# Fitting a nanobody to a bacterial DUF1653 protein

A protein surface that mixes hydrocarbon with charge poses a double problem: a binder must cover the nonpolar patches without stripping nearby polar groups of their partners. The target here, a bacterial DUF1653 domain-containing protein, presents such a surface, with valine and leucine set among charged side chains on its strands and loops.

Target sequence: MQEITIGKTYRHYKGNVYKIIALGRHSETLEDMVVYQSVETGEVWVRPKAMWNDIIKDDTFRFTLL

Starting nanobody (VHH): QVQLQESGGGLEQPGGSLRLSCATSGVTSRILVIGWYRQAPGKQRELVATFLLLFGTNYADFVEGRFTISRDNAKNTVYLQMNGLRPEDTAVYYCHAVRRPGSEGPTVDYWGQGTQVTVSS

Here is the predicted structure of the unmutated complex.
Amino acid sequence: MQEITIGKTYRHYKGNVYKIIALGRHSETLEDMVVYQSVETGEVWVRPKAMWNDIIKDDTFRFTLL
Amino acid sequence: QVQLQESGGGLEQPGGSLRLSCATSGVTSRILVIGWYRQAPGKQRELVATFLLLFGTNYADFVEGRFTISRDNAKNTVYLQMNGLRPEDTAVYYCHAVRRPGSEGPTVDYWGQGTQVTVSS
Repeated sequence: MQEITIGKTYRHYKGNVYKIIALGRHSETLEDMVVYQSVETGEVWVRPKAMWNDIIKDDTFRFTLL
Repeated sequence: QVQLQESGGGLEQPGGSLRLSCATSGVTSRILVIGWYRQAPGKQRELVATFLLLFGTNYADFVEGRFTISRDNAKNTVYLQMNGLRPEDTAVYYCHAVRRPGSEGPTVDYWGQGTQVTVSS
């Protein structure tokens, strides 16, 4: 399992490319969170860290390190 | 379609320099990522340096300031200036691009055939 590091670039399984811009914690649930930004549009997203390395189907990862 | 053609690889001594070139041809609009990867024998291919559309230059940690990515838009060419070469830099270096051909379609990877860089020990 690759360590999730600010500045690393990943491709989402649907094809979009993102850069990790911050790591944080959900203030109510205390869940670790990954903040990432599209290299194409600049849109910012947030997702639980636990979901980052998920396998969606067969050998397809949710995010693949570029 | 995008075609990528690398050149500039070769044999060098430790501490030496090489400049790799990646000529791009075909449709260059909507390129999100373009740059360089490398693969040494028995190892996985790894990022060296890339341009990201909205973030500019992006370097792997092992580069440690020794390599510089640049581009000449008039020539549709991306360069990797490699200084301070070390034996561990020995690898095949690939030009890589990620493009979105359609406005809402998937992204597509393009790879060159690679150029060998060998640094003597």

Residues are numbered sequentially along each chain, not by an antibody scheme. All structures, and the effects of all mutations, are inferred from computer prediction rather than measured.

At the start, the nanobody's CDR2 loop lies against target Val39, Glu40 and Thr41, and Leu32 of CDR1 spans target Val17, Val39 and Glu40. CDR3 supplies polar contacts, while framework Tyr37 rests on target Leu66. Each round alters the incumbent, the best design so far, and is compared with it.

## Around the target's Val39 and Glu40

Round 1 puts valine in place of Phe55 in CDR2, and predicted affinity is essentially unchanged. Like the aromatic ring, the small aliphatic side chain lies against target Lys19, Gln37 and Val39, so the ring appears dispensable. Binder Leu52 gains packing and binder Asn58 a hydrogen bond, while Leu32 and Leu54 lose their packing on target Val39. These shifts may offset one another. The incumbent stays.

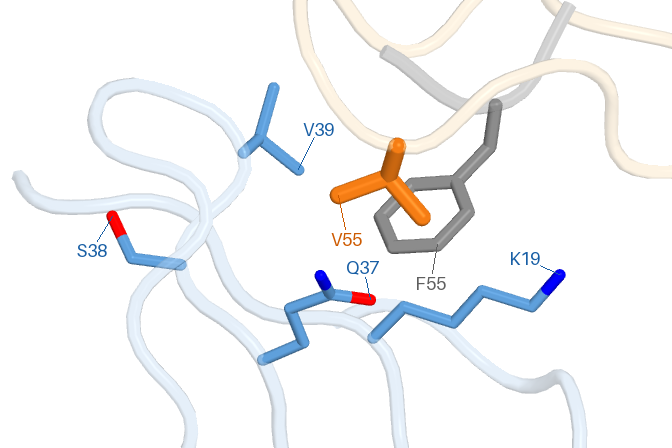
Valine (orange) in place of Phe55 (gray), with target Lys19, Gln37, Ser38 and Val39 in blue. These views use one predicted model apiece and draw its polar contacts as dashes; the description keeps to bonds found in a majority of the models.

With isoleucine in place of Arg100 in CDR3, round 2 gives a poorer predicted binder. The arginine hydrogen-bonds to target Asn16, lies along Glu40 and forms a salt bridge with it. A hydrocarbon side chain can make neither polar interaction, a likely reason for the decline, though the variant has no reliable pose to inspect.

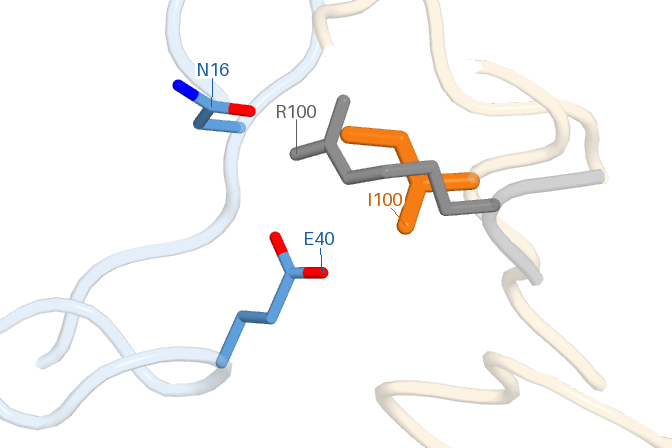
Isoleucine in place of Arg100, with target Asn16 and Glu40.

Round 3 tries glycine in place of Arg100, and computed binding goes down. Without a side chain, the position only grazes target Gly15 and leaves Asn16 and Glu40 behind. Binder Val33, Val98 and Pro101 pick up packing elsewhere, apparently too little to compensate. Arginine remains.

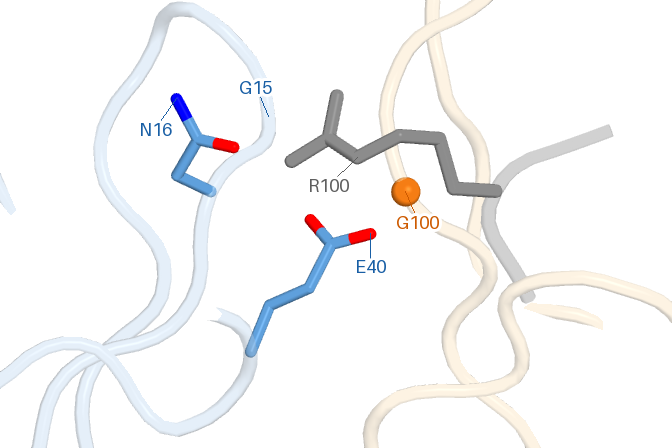
Glycine in place of Arg100, with target Gly15, Asn16 and Glu40.

In round 4, isoleucine in place of Leu53 in CDR2 is predicted to impair binding. Leucine packs against target Glu40, whereas its isomer merely brushes Val39 and Glu40, and binder Leu32 also loses contact with Val39. Isoleucine branches closer to the backbone, which may keep its bulk from reaching the glutamate. Leucine is retained.

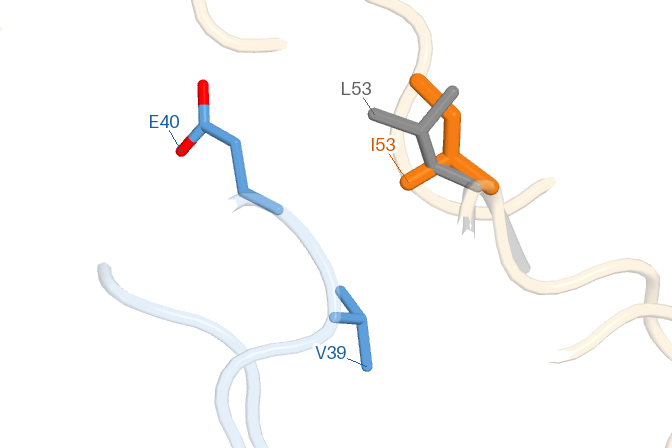
Isoleucine in place of Leu53, with target Val39 and Glu40.

## The CDR3 face

Round 5 introduces isoleucine in place of Val98 in CDR3, and predicted affinity increases. Valine only skims target Arg11 and Val17. Isoleucine, one carbon longer, settles against Val17 and Leu66, probably covering more of this nonpolar patch. Elsewhere, binder Leu52 gains contact with target Thr9 and binder Leu32 loses Val39. This design becomes the incumbent.

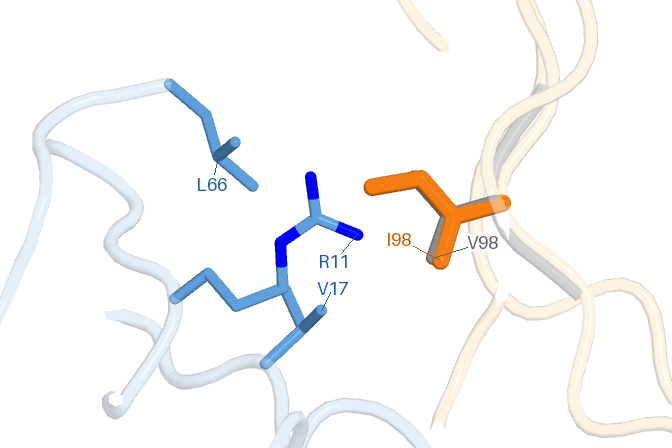
Isoleucine in place of Val98, with target Arg11, Val17 and Leu66.

Lysine in place of Arg100, in round 6, ranks lower. It preserves the hydrogen bond to target Asn16 and both the packing and the salt bridge with Glu40, so the local contacts do not explain the result. The visible loss is between binder framework Leu47 and target Leu66. Arginine's broad, flat guanidinium group may hold the arrangement better than an amine does, and it stays.

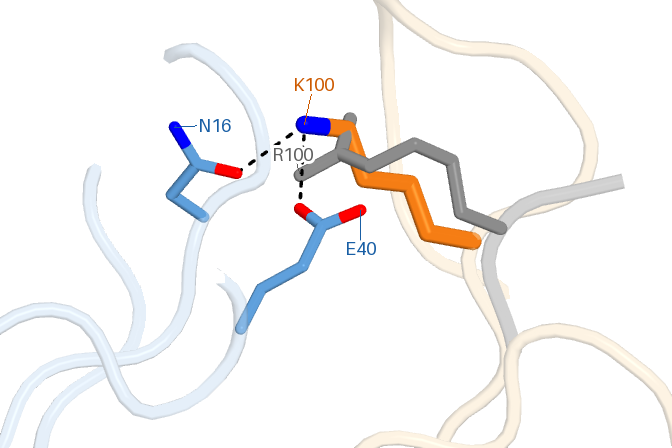
Lysine in place of Arg100, with target Asn16 and Glu40.

Round 7 sets proline in place of Ile98, and computed binding falls sharply. The isoleucine covers target Val17 and Leu66, but the variant cannot be placed on the target with confidence. Proline has less reach, restricts the backbone and lacks an amide hydrogen, so it could both weaken the packing and distort the base of CDR3. It is discarded.

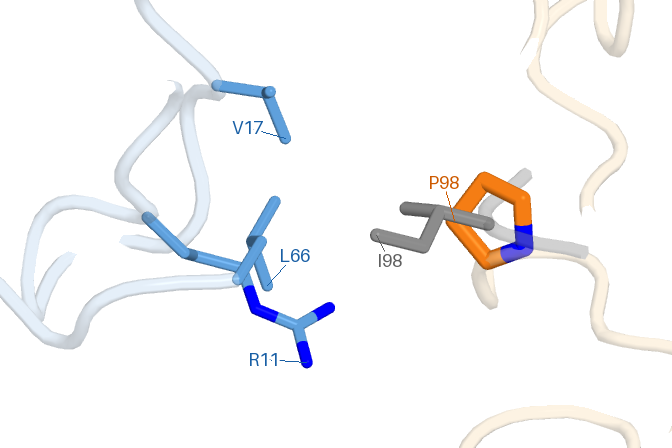
Proline in place of Ile98, laid onto the earlier design's pose, with target Arg11, Val17 and Leu66.

## CDR2 and CDR3 along the target's strands

Round 8 combines isoleucine in place of Leu52, isoleucine in place of Leu53 and asparagine in place of Phe55, giving a far poorer predicted binder. In the incumbent, these CDR2 residues form a nonpolar cluster: Leu52 meets target Thr9 and Val39, Leu53 meets Glu40, and Phe55 meets Lys19, Gln37 and Val39. No dependable pose emerges for the variant. The mutation at position 53 is unfavorable alone, but the larger drop cannot be assigned to any one change. None is kept.

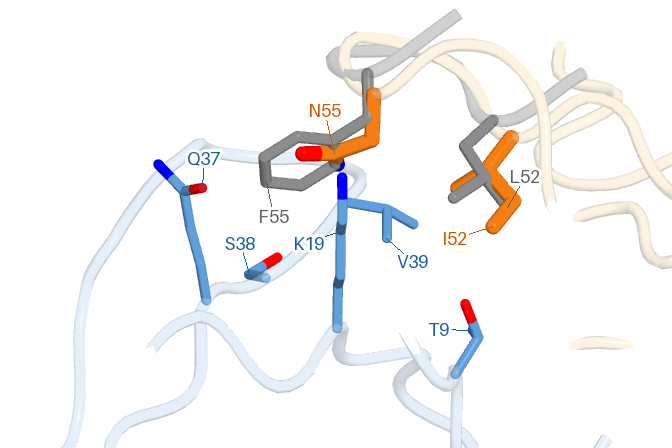
Isoleucine in place of Leu52 and asparagine in place of Phe55, with target Thr9, Lys19, Gln37, Ser38 and Val39.

In round 9, with glutamine in place of Leu52, predicted affinity decreases. The amide hydrogen-bonds to target Thr9 but gives up leucine's packing on Thr9 and Val39. Binder Leu32 and Phe55 gain contacts with target Val39 and Ser38, respectively, yet the exchange is unfavorable. A surface hydrogen bond must compete with water and may be worth less than the nonpolar contact it replaces. The incumbent stands.

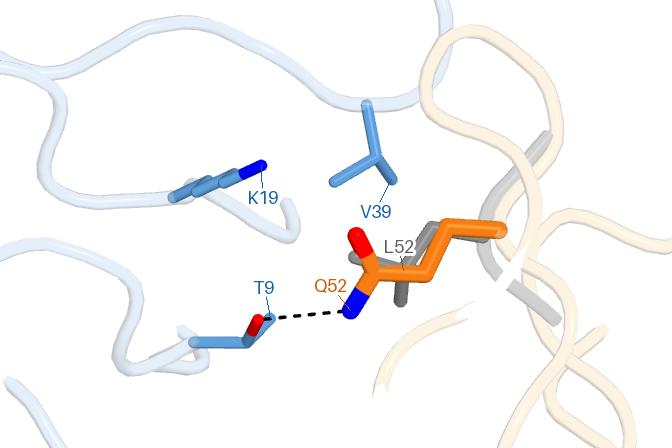
Glutamine in place of Leu52, with target Thr9, Lys19 and Val39.

Alanine in place of Thr107 in CDR3, the mutation of round 10, is predicted to impair binding. Threonine hydrogen-bonds to target Arg11 and to the backbone of Gly15, and also rests against that glycine. Alanine has only a bond from its own backbone to Arg11. Losing the hydroxyl and the close fit probably outweighs new packing by binder Val33 and Ile98, and threonine stays.

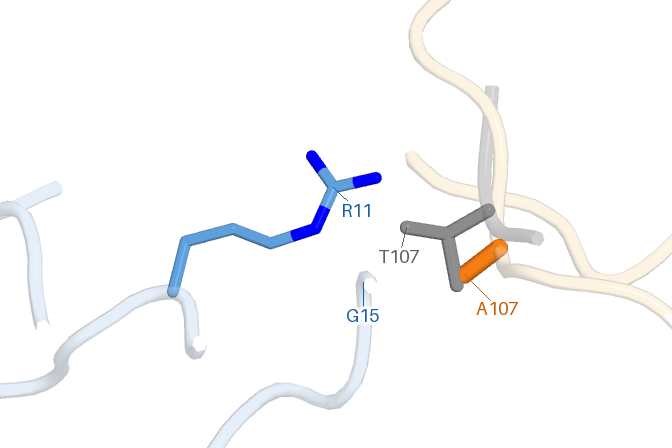
Alanine in place of Thr107, with target Arg11 and Gly15.

Round 11 returns to isoleucine in place of Leu53, now alongside Ile98, and the design ranks lower. Packing on target Glu40 again dwindles to a light touch on Val39 and Glu40. This time nothing is lost elsewhere, which strengthens the inference that side-chain shape at position 53 itself matters. Leucine remains.

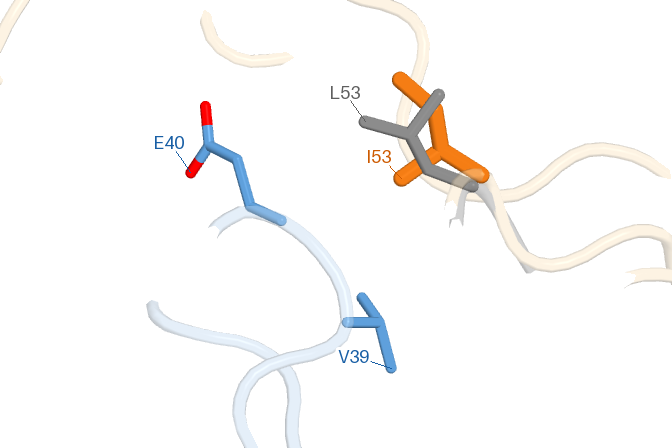
Isoleucine in place of Leu53 in the Ile98 background, with target Val39 and Glu40.

Round 12 puts aspartate in place of Leu52, and predicted affinity drops steeply. The variant has no trustworthy pose, so any explanation rests on leucine's contacts with target Thr9 and Val39. A short, charged side chain would be costly to strip of water there, and nearby target Lys19 apparently offers no rescue. This fits the milder decline with neutral glutamine. The incumbent is unchanged.

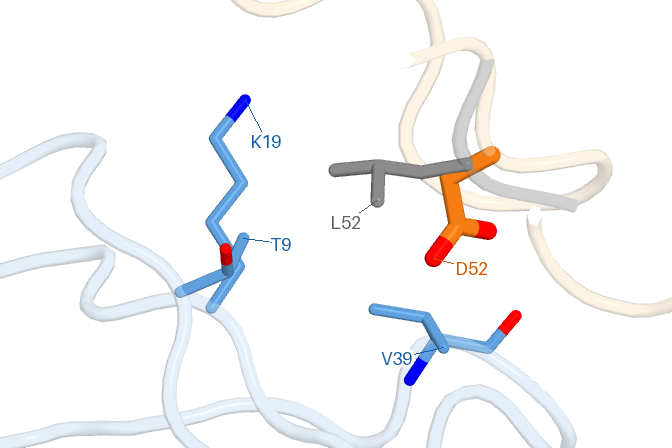
Aspartate in place of Leu52, laid onto the earlier design's pose, with target Thr9, Lys19 and Val39.

With leucine in place of Phe55, round 13 yields a better predicted binder. The position still packs against target Lys19, Gln37 and Val39. Binder Val33 gains contact with target Val17, and binder Asn58 bonds to the backbone of target Gly7. That bond also forms with valine in round 1, without a net benefit, so it is not a sufficient explanation. Leucine's intermediate size may simply fit best. The new incumbent carries Leu55 and Ile98.

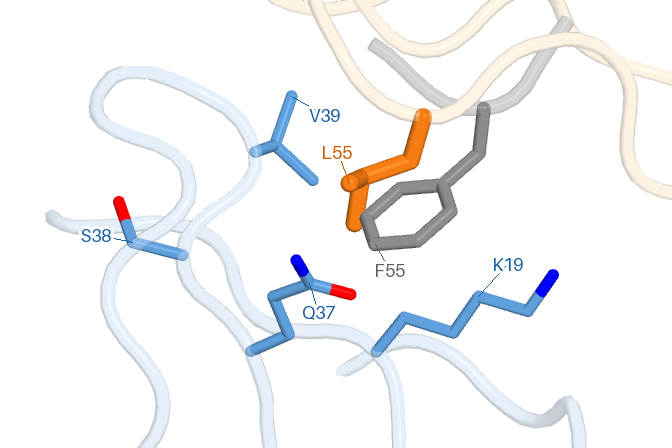
Leucine in place of Phe55, with target Lys19, Gln37, Ser38 and Val39.

## CDR1 and the edge of CDR2

Round 14 brings isoleucine in place of Thr28 and glycine in place of Arg30 in CDR1, with proline in place of Thr57 in CDR2. Computed binding holds about level. Neither CDR1 position has a lasting target contact before or after, and proline gives up only threonine's glancing touch on target Lys19. Binder Asn58 and Thr107 gain hydrogen bonds to target Lys19 and Arg11, respectively, while binder Leu53 loses its packing on Glu40. The mutations are not adopted.

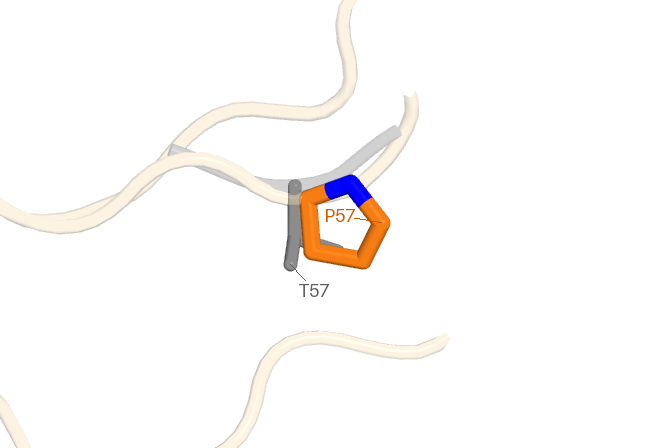
Proline in place of Thr57, with no target residue close enough to be drawn.

In round 15, alanine in place of Val33 in CDR1 makes no appreciable difference to predicted affinity. The shorter side chain loses target Val17, but neighboring Leu32 takes up that contact, and binder Thr107 bonds to target Arg11. The valine's packing thus seems replaceable. The incumbent stays.

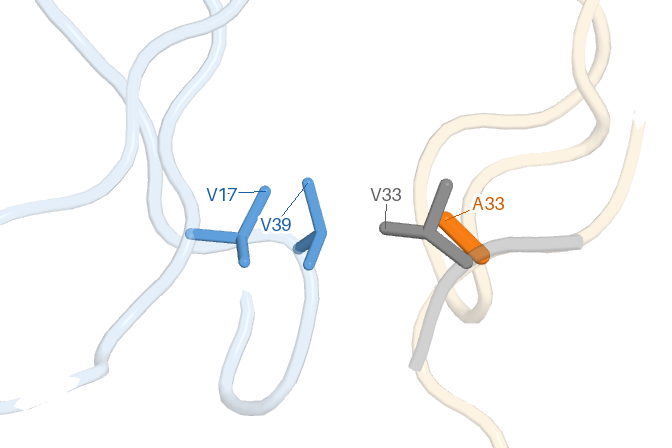
Alanine in place of Val33, with target Val17 and Val39.

Round 16 combines isoleucine in place of Thr28, leucine in place of Val33 and proline in place of Thr57, and computed binding goes up. Ile28 and Pro57 make no persistent target contact, and Leu33 only brushes Val17 and Leu66, where valine packed on Val17. The gains are indirect: binder Leu32 meets Val17, and binder Asn58 both packs against and hydrogen-bonds to target Lys19. Binder Arg100 loses its packing on Glu40 but keeps the salt bridge. Round 14 shares two of these mutations but also changes position 30, so Leu33 is not isolated and the credit belongs to the set. All three are carried forward.

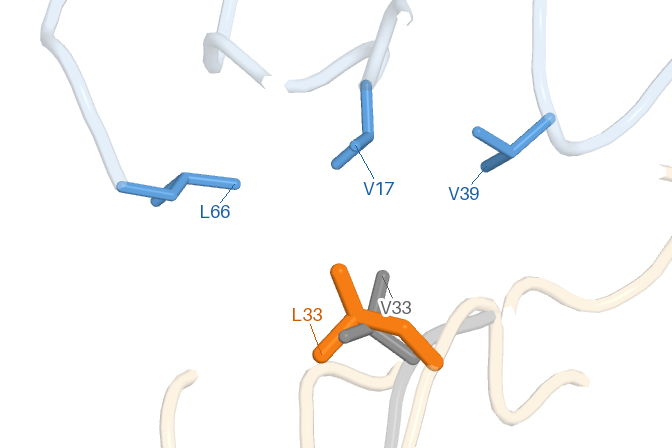
Leucine in place of Val33, with target Val17, Val39 and Leu66.

## What the target asks of a binder

The best design overall is that of round 16, with Ile28, Leu33, Leu55, Pro57 and Ile98. It is a far better predicted binder than the start, and its interface is modelled with confidence.

Final nanobody: QVQLQESGGGLEQPGGSLRLSCATSGVISRILLIGWYRQAPGKQRELVATFLLLLGPNYADFVEGRFTISRDNAKNTVYLQMNGLRPEDTAVYYCHAIRRPGSEGPTVDYWGQGTQVTVSS

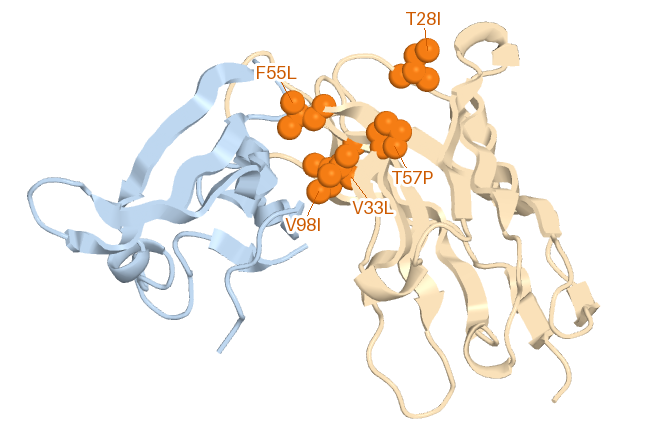
The whole final complex, with the target pale blue, the binder pale orange and the side chains that differ from the start as orange spheres.

The predictions favor nonpolar cover for two patches. Around target Val39, that means leucines at binder positions 52, 53 and 55, accompanied by Leu32 and by Leu54, whose backbone hydrogen-bonds to that of Val39. Over target Val17 and Leu66, it means isoleucine at position 98, with framework Tyr37 and Leu47 also meeting Leu66.

For the polar groups, the predictions favor arginine at binder position 100, facing target Asn16 and Glu40, and threonine at 107, against Gly15. Binder Asp109 pairs with target Arg11, and binder Asn58 bonds to Gly7 and Lys19, though neither is tested by mutation. Positions 28, 30, 33 and 57 appear more tolerant.

The changes to avoid, on this computed evidence, are polar or charged side chains at 52, isoleucine at 53, proline at 98, alanine at 107 and replacement of Arg100, even by lysine.